# Shaping a minibinder against a fibronectin type-III domain-containing protein

The target was a fibronectin type-III domain-containing protein from Actinomycetes.

Target sequence: MTGARARLALVLLGAAVAVPLASPGPAAASFTTRVVAAATATTASVAPPTSPGTAGSTACVPGLTTSYTVRLSWTASASARVSSYRVTETVGGVARAPVTVSTTSWSRTASKTLLTTVTHQLAVVAVTSYGWTSVPATAVYTC

Starting binder: QLDVTITATLDLNGNVTATATFDDGKTFTETFHDDDPPPNPTYLVVVDYDKDDDTATIDPERLN

Structure prediction before any mutation:
């Protein structure tokens, strides 16, 4: 039974170091796990303008009116942070430049040749401060 | 193997709410701001889970 005394001495040293309470161990270290993944954010939808209408446009005399007002109006978008509206117009199949307004209506003066009929395809989108747009609200006006 | 599902929503103010859901049902949510986000942006998300604290951090980087 050689070494039994040496083992007892080690146990006493171990008992003196029994202050393992003071000894920092791996259990005191934080364990972290890192995961990397791609995620697509679902974006809140911008509410469109509602009740688009052409009230206030000229009541044209068929074939006789040559200068007239085209007006589009709408109810404001219900979404927060809508800062403007963008109006688009196609006249007889030809697109005009978009117009941005900060109000809920738009108008312009248009002209046509005597004895003709002109169809105006109108649309308006709400625009947020981040530049996001709604689906359009549409109306048609014919002179 | 610890599986994480990441979902995110983007509001009209540029605030992203990201939720990490682990396969044991634990969830962690953080909100961050994107100054000029496109609609439906994609984020590369790094999730650091600390087992001892039962906490997670969620760090995004926009890919598009």
């Amino acid at each position: 039974m050689t070494g039994a005394r040496a083992r007892l001495a080690l146990v006493l040293l171990g008992a003196a170091v029994a202050v393992p309470l003071a000894s920092p161990g791996p259990a005191a270290a934080s364990f972290t796990t890192r995961v990397v993944a791609a995620a697509t954010a679902t974006t809140a939808s911008v509410a469109p303008p509602t009740s688009p209408g052409t009230a206030g446009s000229t009541a044209c005399v068929p074939g006789l009116t040559t200068s007239y007002t085209v007006r589009l109006s709408w109810t404001a978008s219900a979404s927060a942070r809508v800062s403007s509206y963008r109006v688009t117009e196609t006249v007889g199949g030809v697109a005009r430049a978009p117009v941005t307004v900060s109000t809920t209506s738009w108008s312009r003066t248009a002209s046509k040749t005597l004895l003709t009929t002109v169809t105006h395809q109108l649309a308006v989108v709400a625009v947020t401060s981040y530049g996001w747009t709604s689906v359009p609200a549409t109306a048609v006006y014919t002179c | 193997q610890l599986d994480v599902t990441i979902t995110a929503t983007l509001d009209l103010n540029g605030n992203v709410t990201a939720t990490a859901t682990f396969d044991d049902g634990k969830t962690f949510t953080e909100t961050f701001h994107d100054d000029d986000p496109p609609p439906n942006p994609t984020y590369l998300v790094v999730v650091d889970y600390d087992k001892d604290d039962d906490t997670a951090t969620i760090d995004p980087e926009r890919l598009n």

Every structure here was modelled, and every effect on binding is an estimate that no experiment has tested.

## The loops and the first strand

We began with Asp52Val, in a binder loop where the aspartate only grazed target Ala29, Ser30 and Phe31. Predicted binding hardly moved, so the starting design remained the baseline, the best design so far. The valine rested against target Phe31, apparently to little benefit.

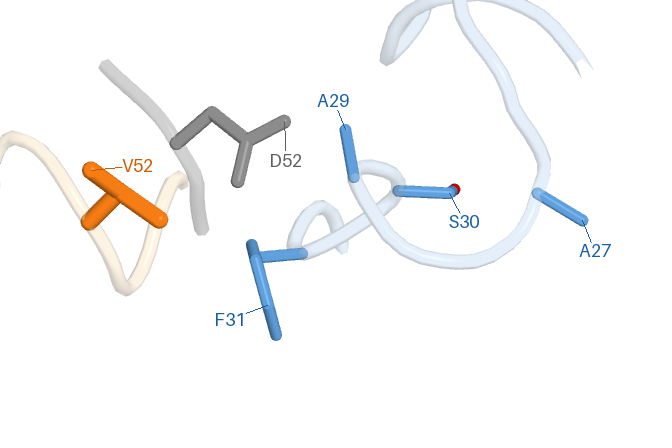
Asp52Val is shown near target Ala29, Ser30 and Phe31, with the old side chain gray, the new one orange and target residues blue. The close-ups each come from a single predicted structure, whose polar contacts are dashed; the discussion ignores those that don't recur across predictions.

Leu12Arg replaced a loop leucine that lay against target Ala44 and Trp132. This mutation was expected to hurt, and it was dropped. The mutant could not be placed reliably, perhaps because a charged side chain suited that nonpolar patch poorly.

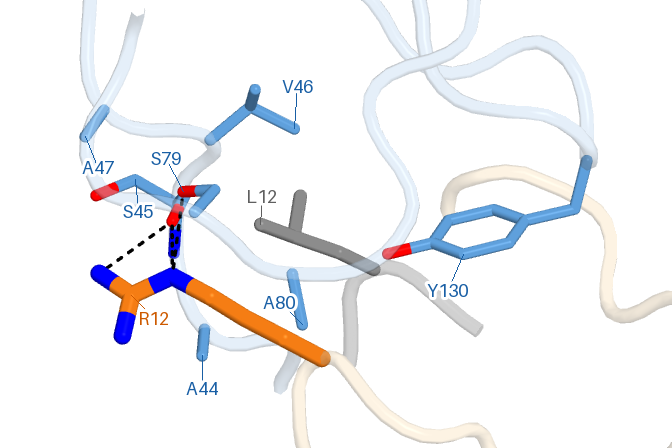
Leu12Arg is shown with target Ala44, Ser45, Val46 and Tyr130.

Ala8His changed a first-strand residue that touched target Ala41 and shared a backbone hydrogen bond with target Thr42. The modelled interface deteriorated, and alanine stayed. No dependable pose emerged; the larger ring may have crowded the paired backbones.

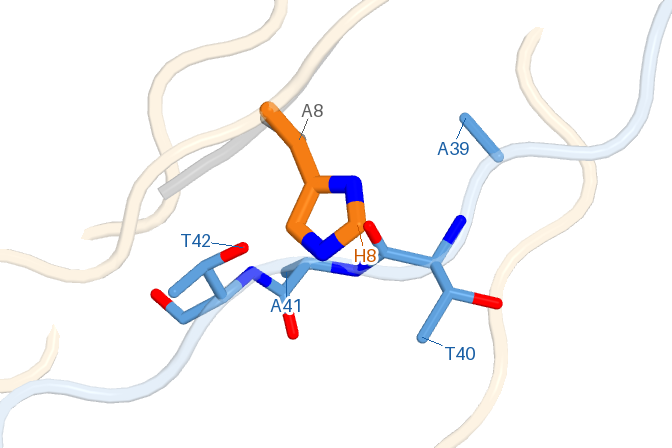
Ala8His is overlaid on the baseline pose beside target Ala41 and Thr42.

The next mutant combined Asn13Asp and Asp35Asn. Binder Asn13 had hydrogen-bonded to target Arg81 and Tyr130, while binder Asp35 only brushed that tyrosine. Predicted binding was about the same, and neither mutation was kept. Position 13 lost its hydrogen bonds and position 35 had no lasting contact, suggesting that those bonds contributed little.

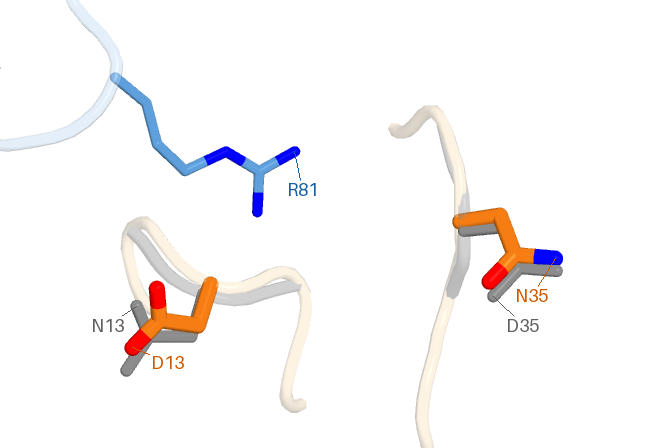
Asn13Asp and Asp35Asn are shown with target Arg81, the old binder overlaid on the new pose.

Leu10Phe altered a residue that paired its backbone with target Thr42 and Ala44 and leaned on target Thr43 and Trp132. It was predicted to diminish binding, so the baseline stood. The pose became uncertain, possibly because a rigid ring fitted less well than leucine.

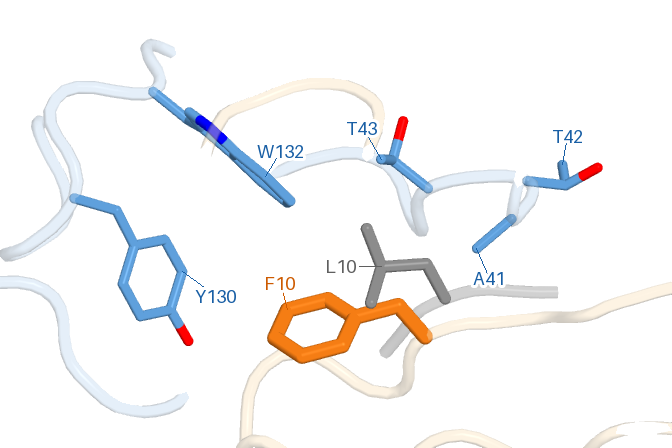
Leu10Phe is shown beside target Thr42, Thr43 and Trp132.

## The fourth strand and the target's aromatic patch

Asp35Arg came together with Leu44Glu. The aspartate had skimmed target Tyr130, and the leucine, on the binder's fourth strand, had touched target Val36. The modelled interface was about as good as before, and both were set aside. The arginine found no steady partner, while the glutamate still met target Val36, probably through its methylene groups.

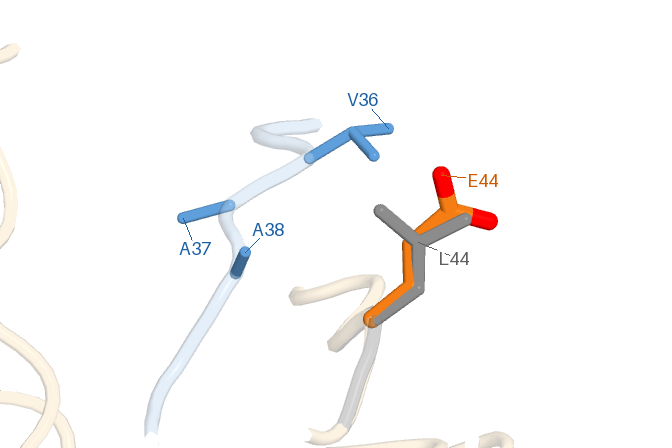
Leu44Glu is shown near target Val36, Ala37 and Ala38, the old binder overlaid on the new pose.

Gly14Leu added a side chain on the second strand, where glycine had scarcely reached target Tyr130. It was predicted to boost binding greatly, and this mutant became the baseline. The leucine lay against target Tyr130 and Trp132, and binder Leu12 gained contacts with target Ser45 and Val46. Covering the aromatic rings probably outweighed two losses: binder Pro37's hydrogen bond to target Trp132 and binder Tyr43's contact with target Ala41.

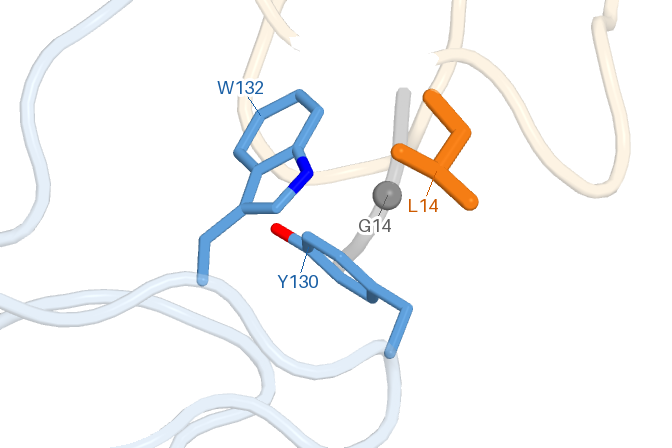
Gly14Leu is shown with target Tyr130 and Trp132.

Next came Asp34Glu with Pro38Lys. The third-strand aspartate had no stable target contact, and the loop proline only grazed target Trp132. The pair was expected to help, and both joined the baseline. Neither new side chain engaged the target more closely, although binder Pro37 now touched target Tyr130. The loop may have adjusted, but neither mutation could be credited alone.

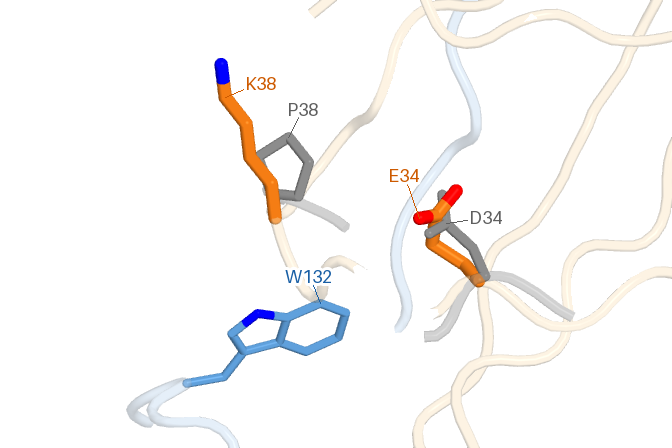
Pro38Lys and Asp34Glu are shown with target Trp132.

Leu14Gly and Lys51Glu changed the leucine on target Tyr130 and Trp132 and a loop lysine that brushed target Phe31. The modelled interface deteriorated, leaving the baseline in place. The glutamate formed a backbone hydrogen bond with target Phe31, but the glycine gave up the aromatic packing, and binder Leu12 lost target Val46. Removing the leucine was the likelier cause.

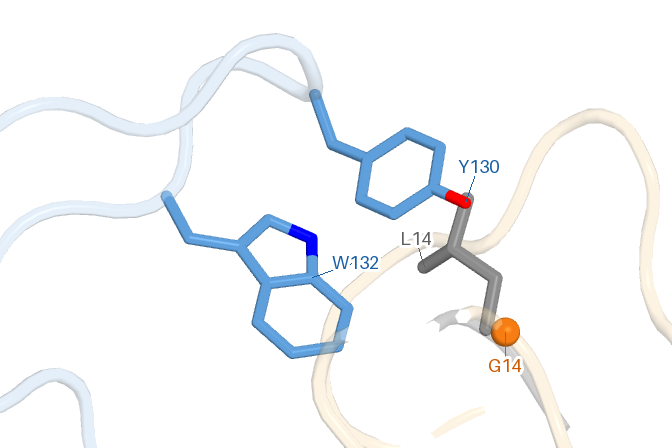
Leu14Gly is shown beside target Tyr130 and Trp132.

## Along the paired backbones

Leu10Met was tried with Tyr43Arg. The leucine had bridged the target's Thr42 to Ala44 stretch and Trp132, while the tyrosine's backbone paired with target Ala39. Predicted binding fell sharply, and both were discarded. Without a trustworthy pose, contacts could not explain the fall or divide the blame.

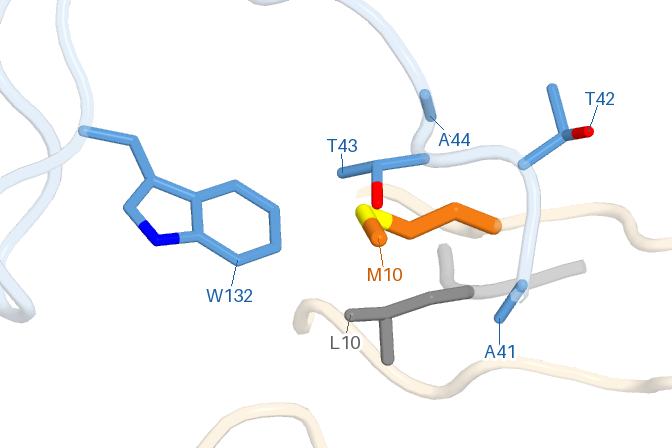
Leu10Met is overlaid on the baseline pose near target Thr42, Thr43, Ala44 and Trp132.

Tyr49Asp changed a fourth-strand residue whose backbone paired with target Thr33. It was expected to hurt badly, and tyrosine stayed. The mutant had no reliable placement. Aspartate is a poor strand former, so it may have unsettled the pairing.

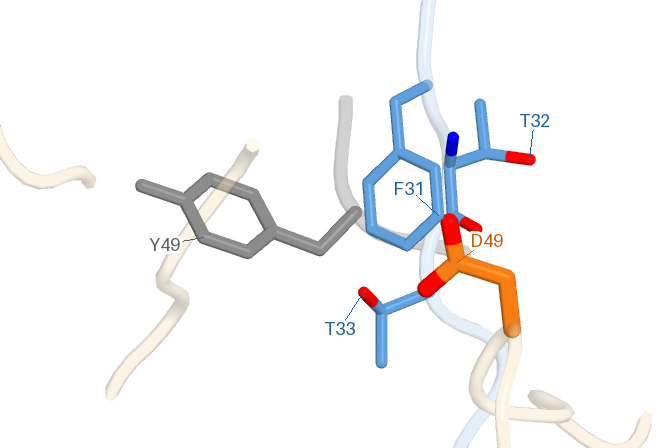
Tyr49Asp is overlaid on the baseline pose beside target Phe31, Thr32 and Thr33.

Leu10Val shortened the side chain that met target Thr43 and Trp132. This was predicted to diminish binding and was not kept. Valine preserved the backbone bonds to target Thr42 and Ala44 but lost the packing. Taken with the phenylalanine mutant, this suggested that position 10 needed leucine's reach and shape as well as its hydrophobicity.

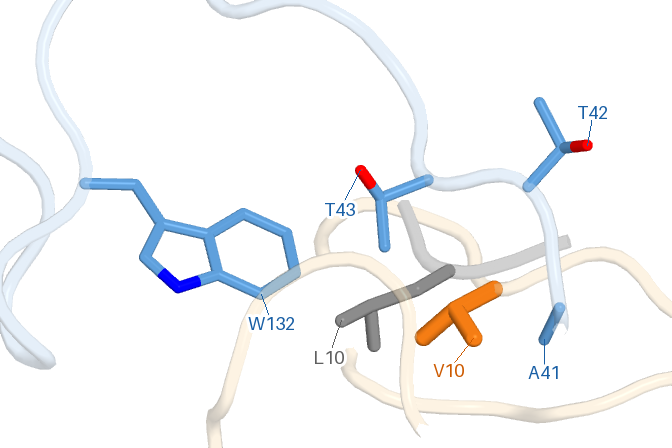
Leu10Val is shown with target Thr42, Thr43 and Trp132.

Pro39Glu and Asn40Asp put acids in a loop where the proline touched target Trp132 and the asparagine hydrogen-bonded to target Thr43. Expected binding stayed roughly level, and the baseline was unchanged. The new residues preserved those contacts, which probably explained the tolerance.

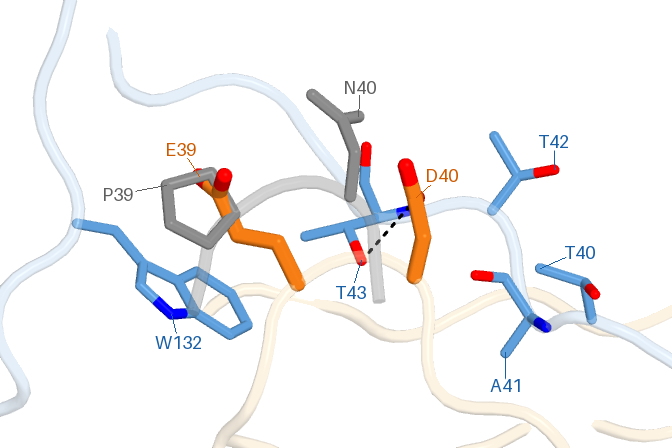
Pro39Glu and Asn40Asp are shown near target Ala41, Thr43 and Trp132.

## Around target Val35 and the binder's first loop

Val4Ala was paired with Lys26Asp. The first-strand valine had rested on target Val35, whereas the third-strand lysine had no persistent target contact. The modelled interface improved, and both entered the baseline. Alanine still touched target Val35, now joined by binder Phe22. Binder Tyr49 settled against target Thr33 and binder Lys51 paired with the backbone of target Phe31, although binder Ile6 lost target Ala39. The smaller residue may have let the binder sit differently, but neither mutation was tested alone.

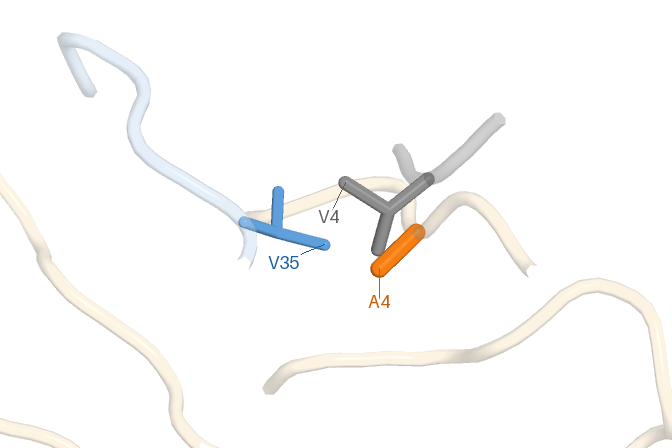
Val4Ala is shown beside target Val35.

Asn13Asp returned, this time with Asp59Thr. The asparagine had hydrogen-bonded to target Arg81, and the fifth-strand aspartate had no regular partner on the target. Little change in binding was predicted, so neither was adopted. The threonine made no steady contact, and the new aspartate again only grazed target Arg81, despite their opposite charges.

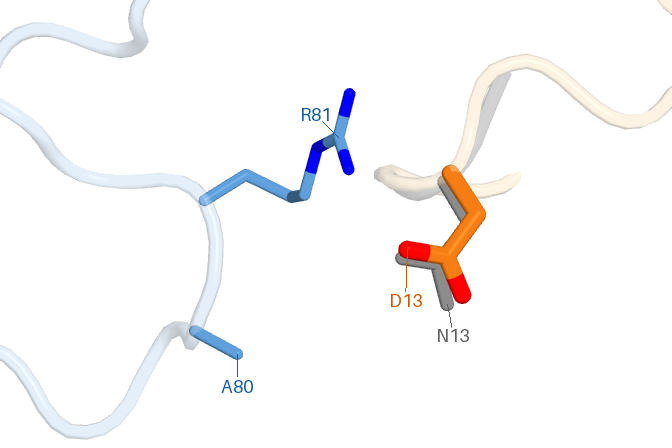
Asn13Asp is shown with target Ala80 and Arg81.

Another mutant carried Leu12His and Val45Phe. The leucine had nestled among target Ala44, Ser45, Val46 and Trp132, and the valine's backbone had paired with target Ala37. The modelled interface deteriorated severely, and the baseline held. Yet histidine kept much of the packing and hydrogen-bonded to target Ser45 and Tyr130, while phenylalanine kept the pairing and reached target Ala39. The contacts did not explain the result, though burying a polar ring or accommodating a bulky one may have been costly.

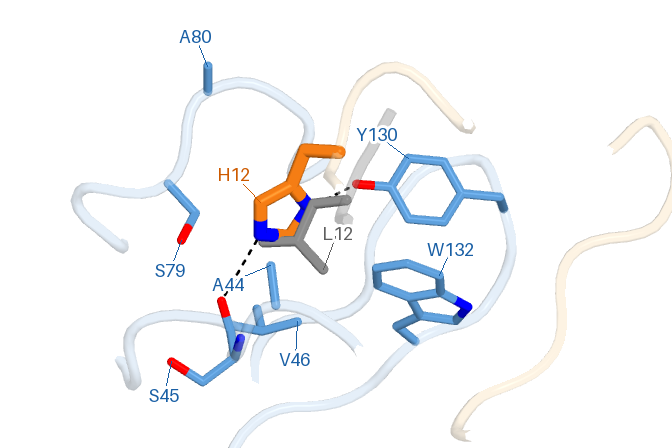
Leu12His is shown among target Ala44, Ser45, Val46, Tyr130 and Trp132.

Ala4Gly and Phe22Leu trimmed the binder residues that lay on target Val35. Together they were expected to hurt greatly, and neither was retained. Both replacements barely reached that valine. Binder Ile6 gained contacts with target Ala37 and Ala39, but these apparently could not make up for the loss.

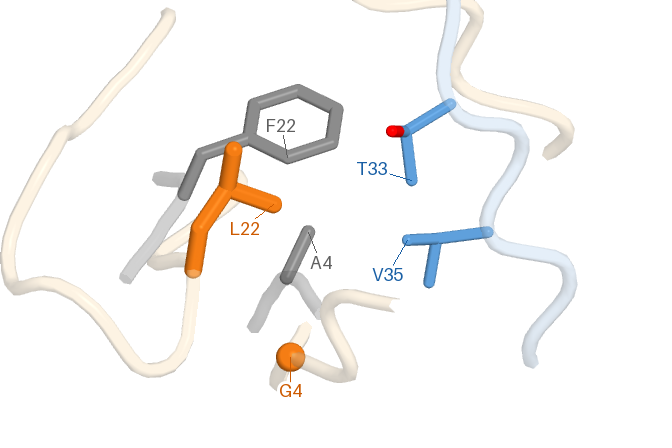
Ala4Gly and Phe22Leu are shown with target Thr33 and Val35.

Leu14Gly, now alone, removed the side chain lying across target Tyr130 and Trp132. Predicted binding dropped steeply, and leucine stayed. Glycine made no lasting contact, and binder Leu12 lost target Ser45 and Val46. This mirrored Gly14Leu, suggesting that binder Leu14 both covered the rings and positioned its neighbour.

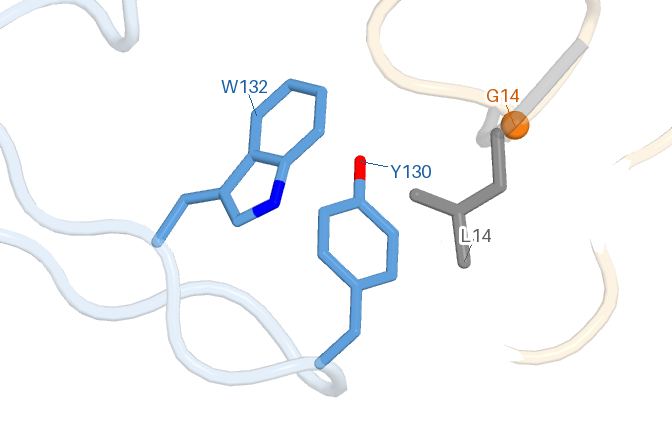
Leu14Gly is shown with target Tyr130 and Trp132.

## The whole interface

The best design carried Val4Ala, Gly14Leu, Lys26Asp, Asp34Glu and Pro38Lys. Its interface was modelled with confidence, and it was predicted to bind far better than the start.

Final binder: QLDATITATLDLNLNVTATATFDDGDTFTETFHEDDPKPNPTYLVVVDYDKDDDTATIDPERLN

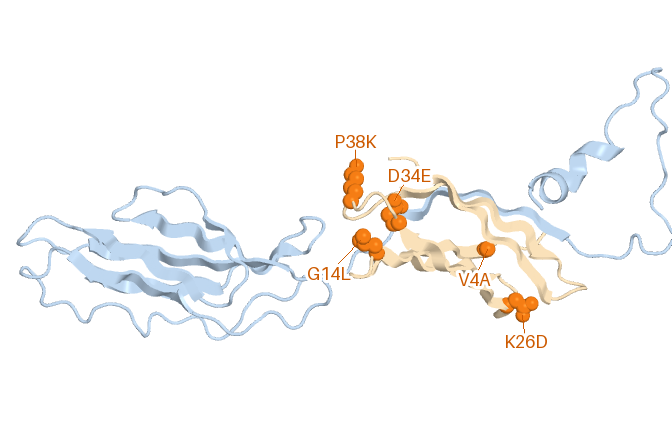
The final complex is shown with the target pale blue, the binder pale orange and side chains that differ from the start as orange spheres.

So what did this target want? The predictions favored a binder that paired backbones with the target's stretch from Phe31 to Ala44, using binder positions 8 and 10 and alternate residues from 41 to 51. On that frame, they favored leucines at binder positions 10, 12 and 14, gathered around target Trp132 and Tyr130, with the clearest evidence at 14. They also favored a small residue at binder position 8, tyrosine over aspartate at 49, and binder Ala4 with Phe22 against target Val35.

Binder positions 13, 35, 39, 40, 44, 52 and 59 accepted the changes tried without clear predicted gain. The single changes to avoid were glycine at 14, arginine at 12, histidine at 8, phenylalanine or valine at 10, and aspartate at 49. The predictions also went against three pairs: Leu10Met with Tyr43Arg, Leu12His with Val45Phe, and Ala4Gly with Phe22Leu. Overall, they favored closely fitted nonpolar side chains beside an intact run of backbone hydrogen bonds.